Substitutions in a nanobody against dynein light chain

The target is dynein light chain: MSQVPIVKAFDMPEELKEEVFTVSLEAMENSMLEREIAATIKKELDKKCGKTWHVIVGKNFGSYVTHEKGCFIYYYIGSYAFLVFKSA

The starting nanobody, numbered sequentially along its chain: QVQLQESGGGLVQPGGSLRLSCAASGDVSSISIAGWYRQSPGKQRELVATITRSGLTLHVYSVKGRFTISRENAKNAWYLQMNSLKPEDTGVYYCHARLRSGQYSWGQGTQVTVSS

Predicted starting complex, target first:
């Protein structure tokens, strides 16, 4: 089934958002487990965009975090919610 | 190394359809994510759609319901079916591959022009 990312909140350049979506799809290809999806996204972003990224993947959660400017996005792909941000 | 070549672009009237093809050669087994980007006049290149090896797809909102990405792993090719084309879809379309190494490969681009 085709997925369209639904962005709920962001502070992130378009090029980085597109990278995050691509890596998310790749992570979902390789696992159904939320923790494994999160780990894959975090590792790829740390590798390509510098440390330190934090990723939470789930279906229903609240959050309140501090993030570096330009390094925050909260979005859905399918039924999964993703919180992705960089913080030292 | 991976080499990508687009085909299928052209001039089409609003409401029309085009099908873009991307043929991959070289180390094609290293391709994890295939996709299409486009660059409209005066704008930065933007994602259009991506597809995994198993066929899991993602499309951006602006093309939802009009464009469909597909992939033929046996032919090392992927496609973008573009229906209900609008003038704002005009641009250069690039096929794109993300490799398992984390490196990217890009095609040279194919022009799509939607004009009456």
């Amino acid at each position: 089934m085709s997925q369209v990312p639904i962005v709920k909140a962001f502070d992130m350049p378009e090029e980085l958002k597109e990278e995050v979506f691509t890596v998310s799809l790749e992570a979902m290809e390789n696992s159904m487990l939320e923790r494994e999806i999160a780990a894959t996204i975090k590792k790829e972003l740390d590798k390509k965009c510098g440390k330190t990224w934090h990723v939470i993947v789930g279906k229903n959660f609240g959050s309140y975090v501090t993030h570096e400017k330009g390094c925050f996005i909260y979005y859905y792909i399918g039924s999964y919610a993703f919180l992705v941000f960089k913080s030292a | 190394q991976v080499q990508l070549q687009e085909s299928g672009g052209g001039l089409v009237q609003p409401g029309g359809s085009l099908r873009l093809s991307c043929a991959a050669s070289g180390d094609v087994s290293s391709i994890s994510i295939a996709g299409w980007y486009r660059q409209s006049p005066g704008k930065q290149r933007e994602l259009v759609a991506t597809i995994t090896r198993s066929g899991l797809t993602l499309h951006v909102y602006s093309v939802k319901g009009r464009f469909t990405i597909s992939r033929e792993n046996a032919k090392n090719a992927w496609y973008l079916q573009m229906n209900s084309l609008k003038p704002e879809d005009t641009g250069v379309y690039y096929c794109h591959a993300r490799l398992r190494s984390g490196q990217y490969s890009w095609g040279q681009g194919t022009q799509v022009t939607v004009s009456s």

All structures and binding outcomes here come from computation, not from measurement.

The first design changes S to R at position 32 in CDR1 and L to Y at position 58 in CDR2. Together they give a predicted affinity far below that of the template, the best design so far. In the template, S32 hydrogen bonds to target E26, and L58 rests against target P5 and L25. The variant cannot be placed reliably on the target, and neither substitution can be blamed alone.

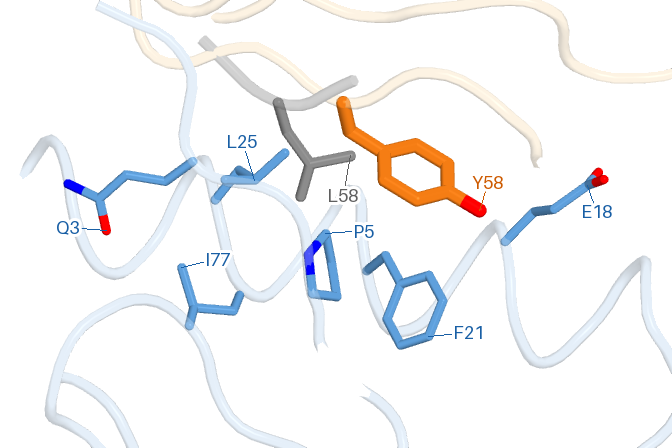
L to Y at position 58, with the old side chain gray, the new one orange, and target residues including P5, F21 and L25 blue. Throughout, dashed lines are the polar contacts of just the one model drawn; a bond that most other predictions lack is treated as absent in the text.

The next design pairs S to I at position 32 with L to F at position 58. The computed verdict is greatly reduced binding, again without a dependable binding mode. Isoleucine cannot make the serine's hydrogen bond, and a rigid ring may fit poorly where leucine sits. Either could be responsible.

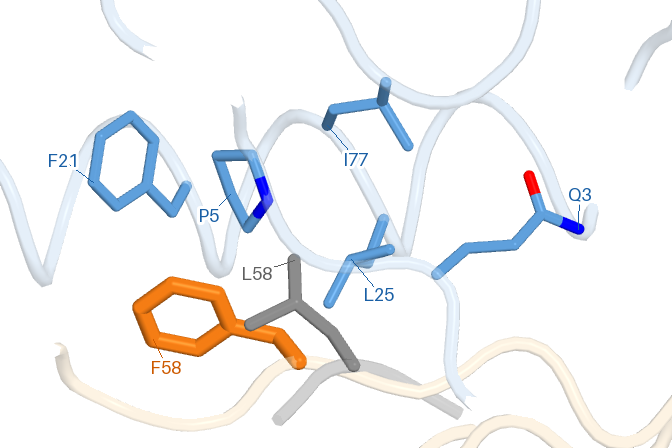
L to F at position 58, with target P5, F21, L25 and I77.

With R to K at position 53 in CDR2 and G to W at position 102 in CDR3, predicted binding improves. Position 53 only grazes target E29 before and after. Position 102, however, goes from skimming target K48 to lying against E19, V23, E44, L45 and K48, with a hydrogen bond to the backbone of E44. Binder S101 gains a hydrogen bond to E44, and binder R98 loses an unfavorable approach to the like-charged K48. The contacts point to the broad indole ring as the likelier cause, though this pair does not separate the two changes. Both enter the template.

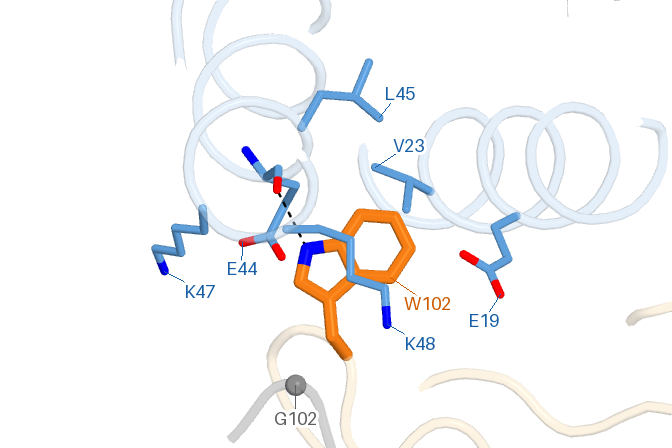
G to W at position 102, with target E19, V23, E44, L45 and K48.

Introduced into this template, K to H at position 53 lowers the predicted affinity. Both residues make only marginal contact with target E29, so the local contacts explain little. Losing a positive charge near that glutamate may matter, as may the disappearance of the bond from binder S101 to target E44. K53 stays.

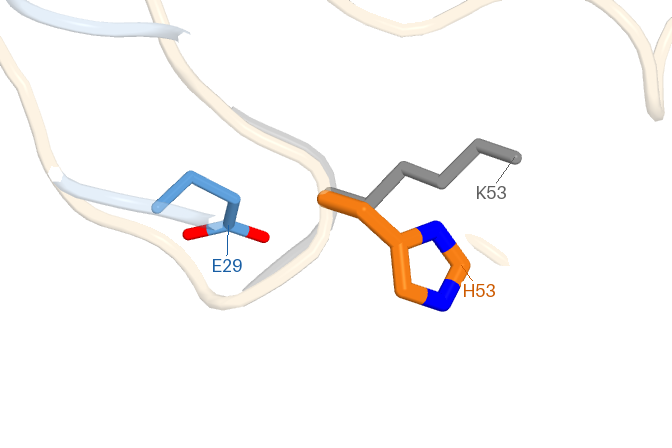
K to H at position 53, with target E29.

For L to I at position 56 in CDR2 with S to T at position 101 in CDR3, the modelled verdict is much weaker binding. L56 sits against L25 and M28 on a target helix, whereas isoleucine only brushes L25 and E29. T101 loses the serine's bond to target E44 and finds no stable replacement. Both substitutions look conservative, but each adds a branch next to the backbone, which may spoil the fit at either site.

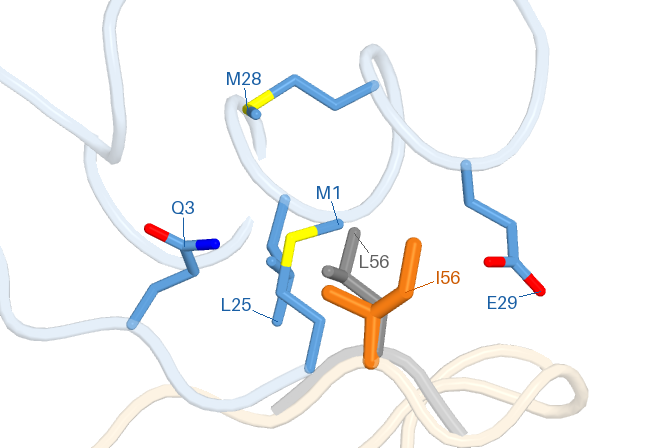
L to I at position 56, with target L25, M28 and E29.

With T to A at position 57 in CDR2, computed binding strengthens. T57 pairs backbone to backbone with Q3 in the target's N-terminal strand. Alanine keeps that bond, adds a backbone bond to M1 and settles against S2. The smaller side chain plausibly lets the two strands lie together over a longer stretch. A57 joins the template.

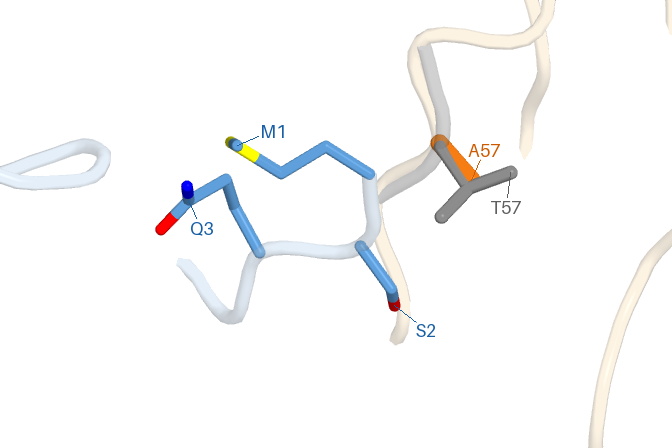
T to A at position 57, with target M1, S2 and Q3.

Changing R to N at position 98 in CDR3 compromises the predicted affinity. The arginine lies along target E26 and forms salt bridges with E26 and E44. Short, neutral asparagine does little more than graze T22, and binder S101 loses its bond to E44. This acidic patch appears to call for reach and positive charge, and R98 is retained.

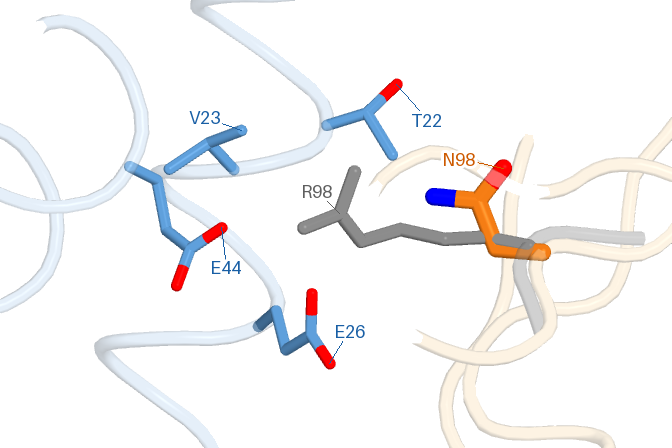
R to N at position 98, with target T22, E26 and E44.

The verdict on L to Y at position 58 with R to L at position 98 is a steep drop in predicted binding. No trustworthy complex emerges. The design alters the leucine that contacts target P5, L25 and I77 and removes the charge facing E26 and E44. Every design with an aromatic residue at 58 has fared badly, but always with a second change, so the case against the ring is circumstantial.

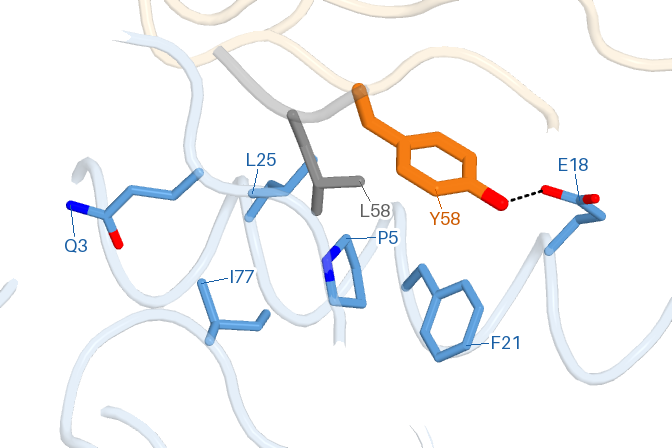
L to Y at position 58, with target P5, F21, L25 and I77.

With T to E at position 50 in CDR2, modelled binding improves. Threonine hardly reaches target L25, while glutamate lies against T22 and L25 and hydrogen bonds to T22. Elsewhere, binder L58 gains contact with target Q3, and binder S101 bonds to target K47. Although the helix is acidic, this spot is uncharged, and the longer side chain probably fills a gap while finding a hydroxyl partner. E50 is carried forward.

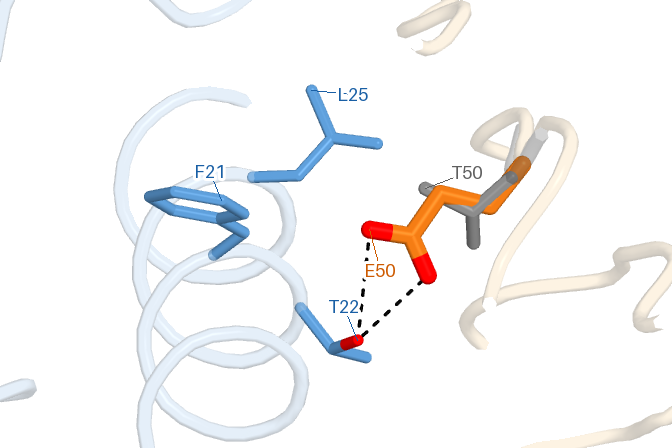
T to E at position 50, with target F21, T22 and L25.

Introduced together, S to R at position 32 and A to V at position 57 reduce the computed affinity. R32 turns the hydrogen bond with target E26 into a salt bridge, but V57 loses the backbone bond to target M1. Binder H59 gains contact with target V4, while E50 slips off L25 and L58 off Q3 and F21. Valine is branched like the original threonine and may similarly hinder strand pairing, though its effect is not isolated. The template stands.

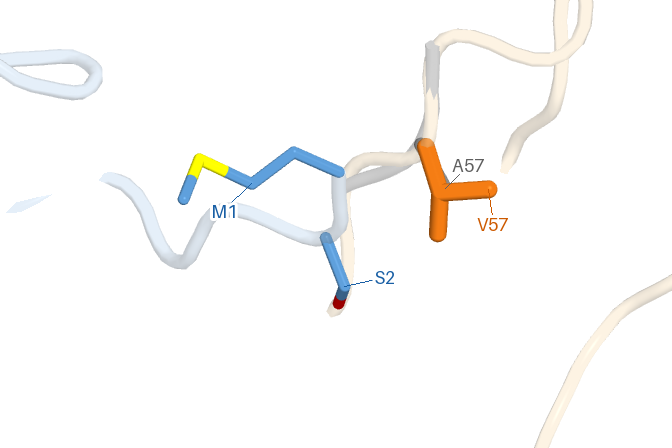
A to V at position 57, with target M1 and S2.

For T to Y at position 52 in CDR2, the predicted verdict is sharply reduced binding. Threonine fits against target L25 and E29 and hydrogen bonds to E29. With tyrosine, the binder has no reliable placement, which suggests there is too little room for a large ring against the helix.

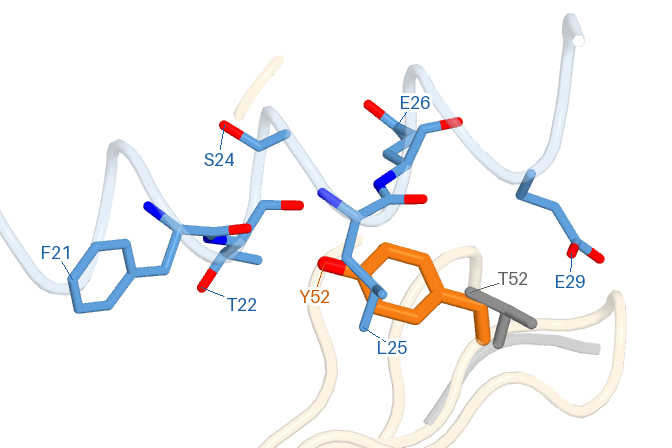
T to Y at position 52, overlaid on the template's pose, with target L25, E26 and E29.

With W to V at position 102, predicted binding weakens. Valine gives up the tryptophan's broad contact and its hydrogen bonds to target E44, leaving only a glancing touch on K48. Binder R98 and Y104 regain polar contacts with target E19, which evidently do not compensate. This single substitution supports crediting tryptophan for the earlier gain, and shows that a small hydrophobic group is not enough.

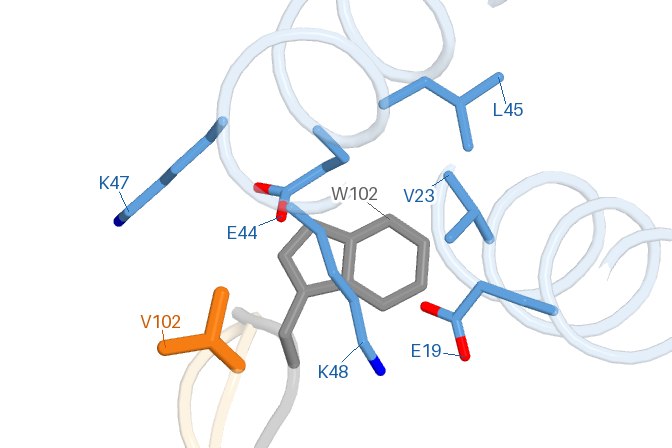
W to V at position 102, with target E19, V23, E44, L45 and K48.

Substituting A to H at position 57 gives a lower modelled affinity. Histidine keeps the backbone pairing with target M1 and Q3, and even adds hydrogen bonds to the backbone of M1 and S2. However, binder E50 loses target L25, and binder L58 loses F21 and I77. The larger residue seems to buy contacts at the chain end at the expense of hydrophobic packing nearby. Alanine remains.

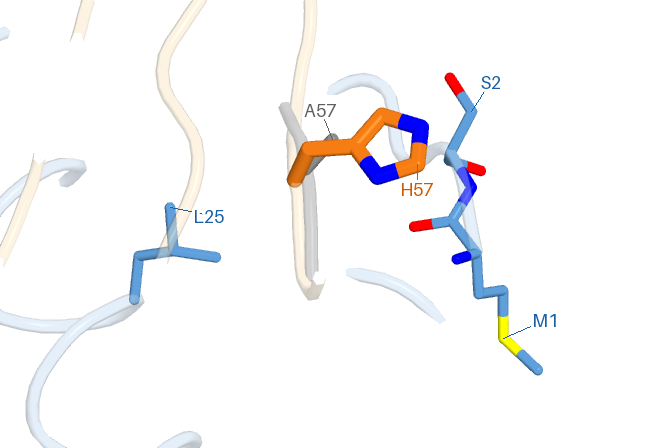
A to H at position 57, with target M1, S2 and L25.

The computed verdict on W to Q at position 102 is reduced binding. Glutamine still touches and hydrogen bonds to target E44, but leaves E19, V23, L45 and K48 uncovered. Binder S101 loses its bonds to E44 and K47, while R98 and Y104 again engage target E19. Taken with valine, this suggests that the site rewards a large surface more than a hydrogen bond alone.

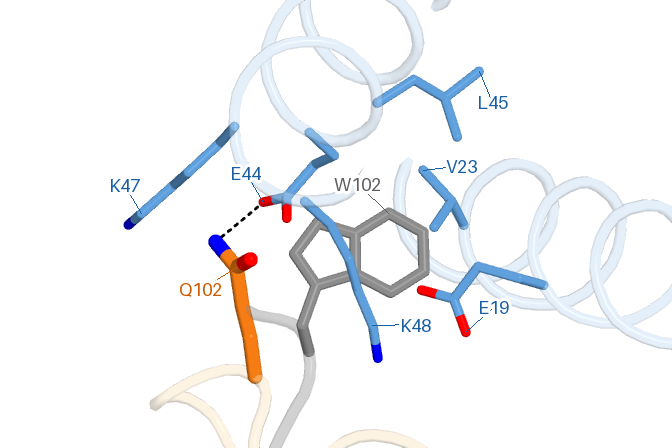
W to Q at position 102, with target E19, V23, E44, L45 and K48.

With R to K at position 98, predicted binding holds about steady. Lysine keeps the salt bridge to target E26 and adds contact with T22. It drops the bridge to E44, and the bonds from binder S101 to K47 and from W102 to the E44 side chain also go. Given the asparagine result, a long cation reaching E26 seems to be what counts. The template keeps arginine.

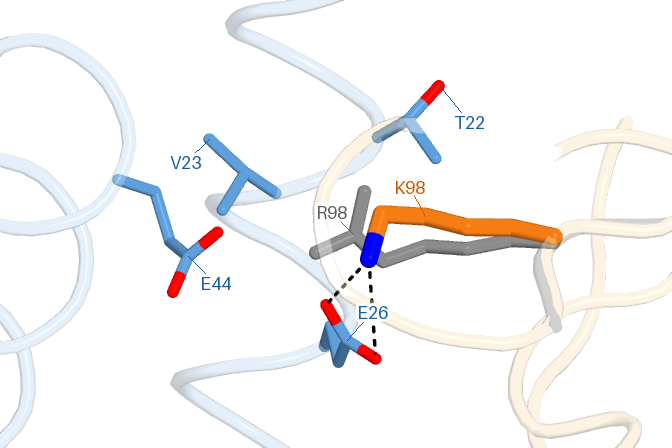
R to K at position 98, with target T22, E26 and E44.

Introduced together, L to R at position 56 and R to L at position 98 severely compromise the predicted affinity, and the complex cannot be modelled with confidence. One puts a charge where leucine meets the hydrophobic target residues L25 and M28, and the other removes the charge facing E26 and E44. Both look like mismatches, but their shares cannot be separated.

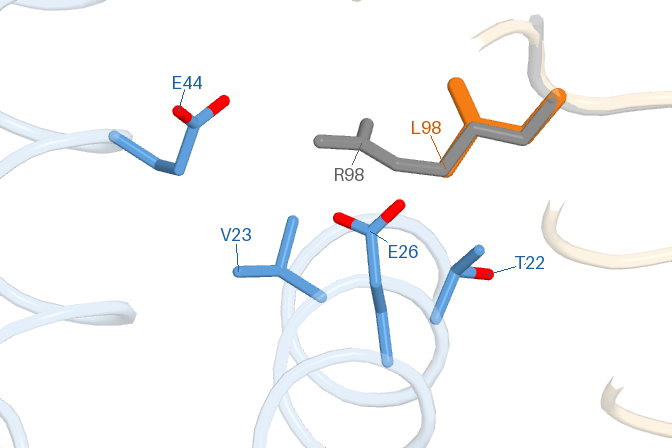
R to L at position 98, overlaid on the template's pose, with target T22, E26 and E44.

The best design overall combines T to E at position 50, R to K at position 53, T to A at position 57 and G to W at position 102. It is predicted to bind far better than the starting nanobody, with a confidently modelled interface.

Its sequence is: QVQLQESGGGLVQPGGSLRLSCAASGDVSSISIAGWYRQSPGKQRELVAEITKSGLALHVYSVKGRFTISRENAKNAWYLQMNSLKPEDTGVYYCHARLRSWQYSWGQGTQVTVSS

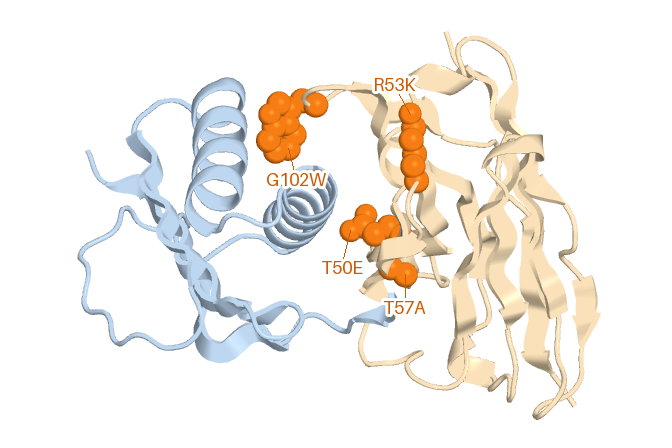
The whole final complex, with the target pale blue, the binder pale orange and the side chains that differ from the start as orange spheres.

Against this target, the predictions favor a binder whose CDR2 pairs with the N-terminal strand and lies closely along the helix carrying T22, L25 and E29. That means small alanine at binder position 57, glutamate at 50 to reach target T22, and compact threonine at 52 beside target E29. Leucines at 56 and 58 cover the hydrophobic surface around target L25 and are best kept, although they were only changed in pairs. The same caveat applies to the hydrogen-bonding serines at 32 and 101.

In CDR3, the predictions favor arginine or lysine at 98 facing target E26, and tryptophan at 102 spanning target V23, E44, L45 and K48. They disfavor bulk at 52 and 57, histidine in place of lysine at 53, a neutral residue at 98 and smaller side chains at 102, and they cast suspicion on aromatic rings at 58. A new polar contact is not expected to help if it costs the packing around it.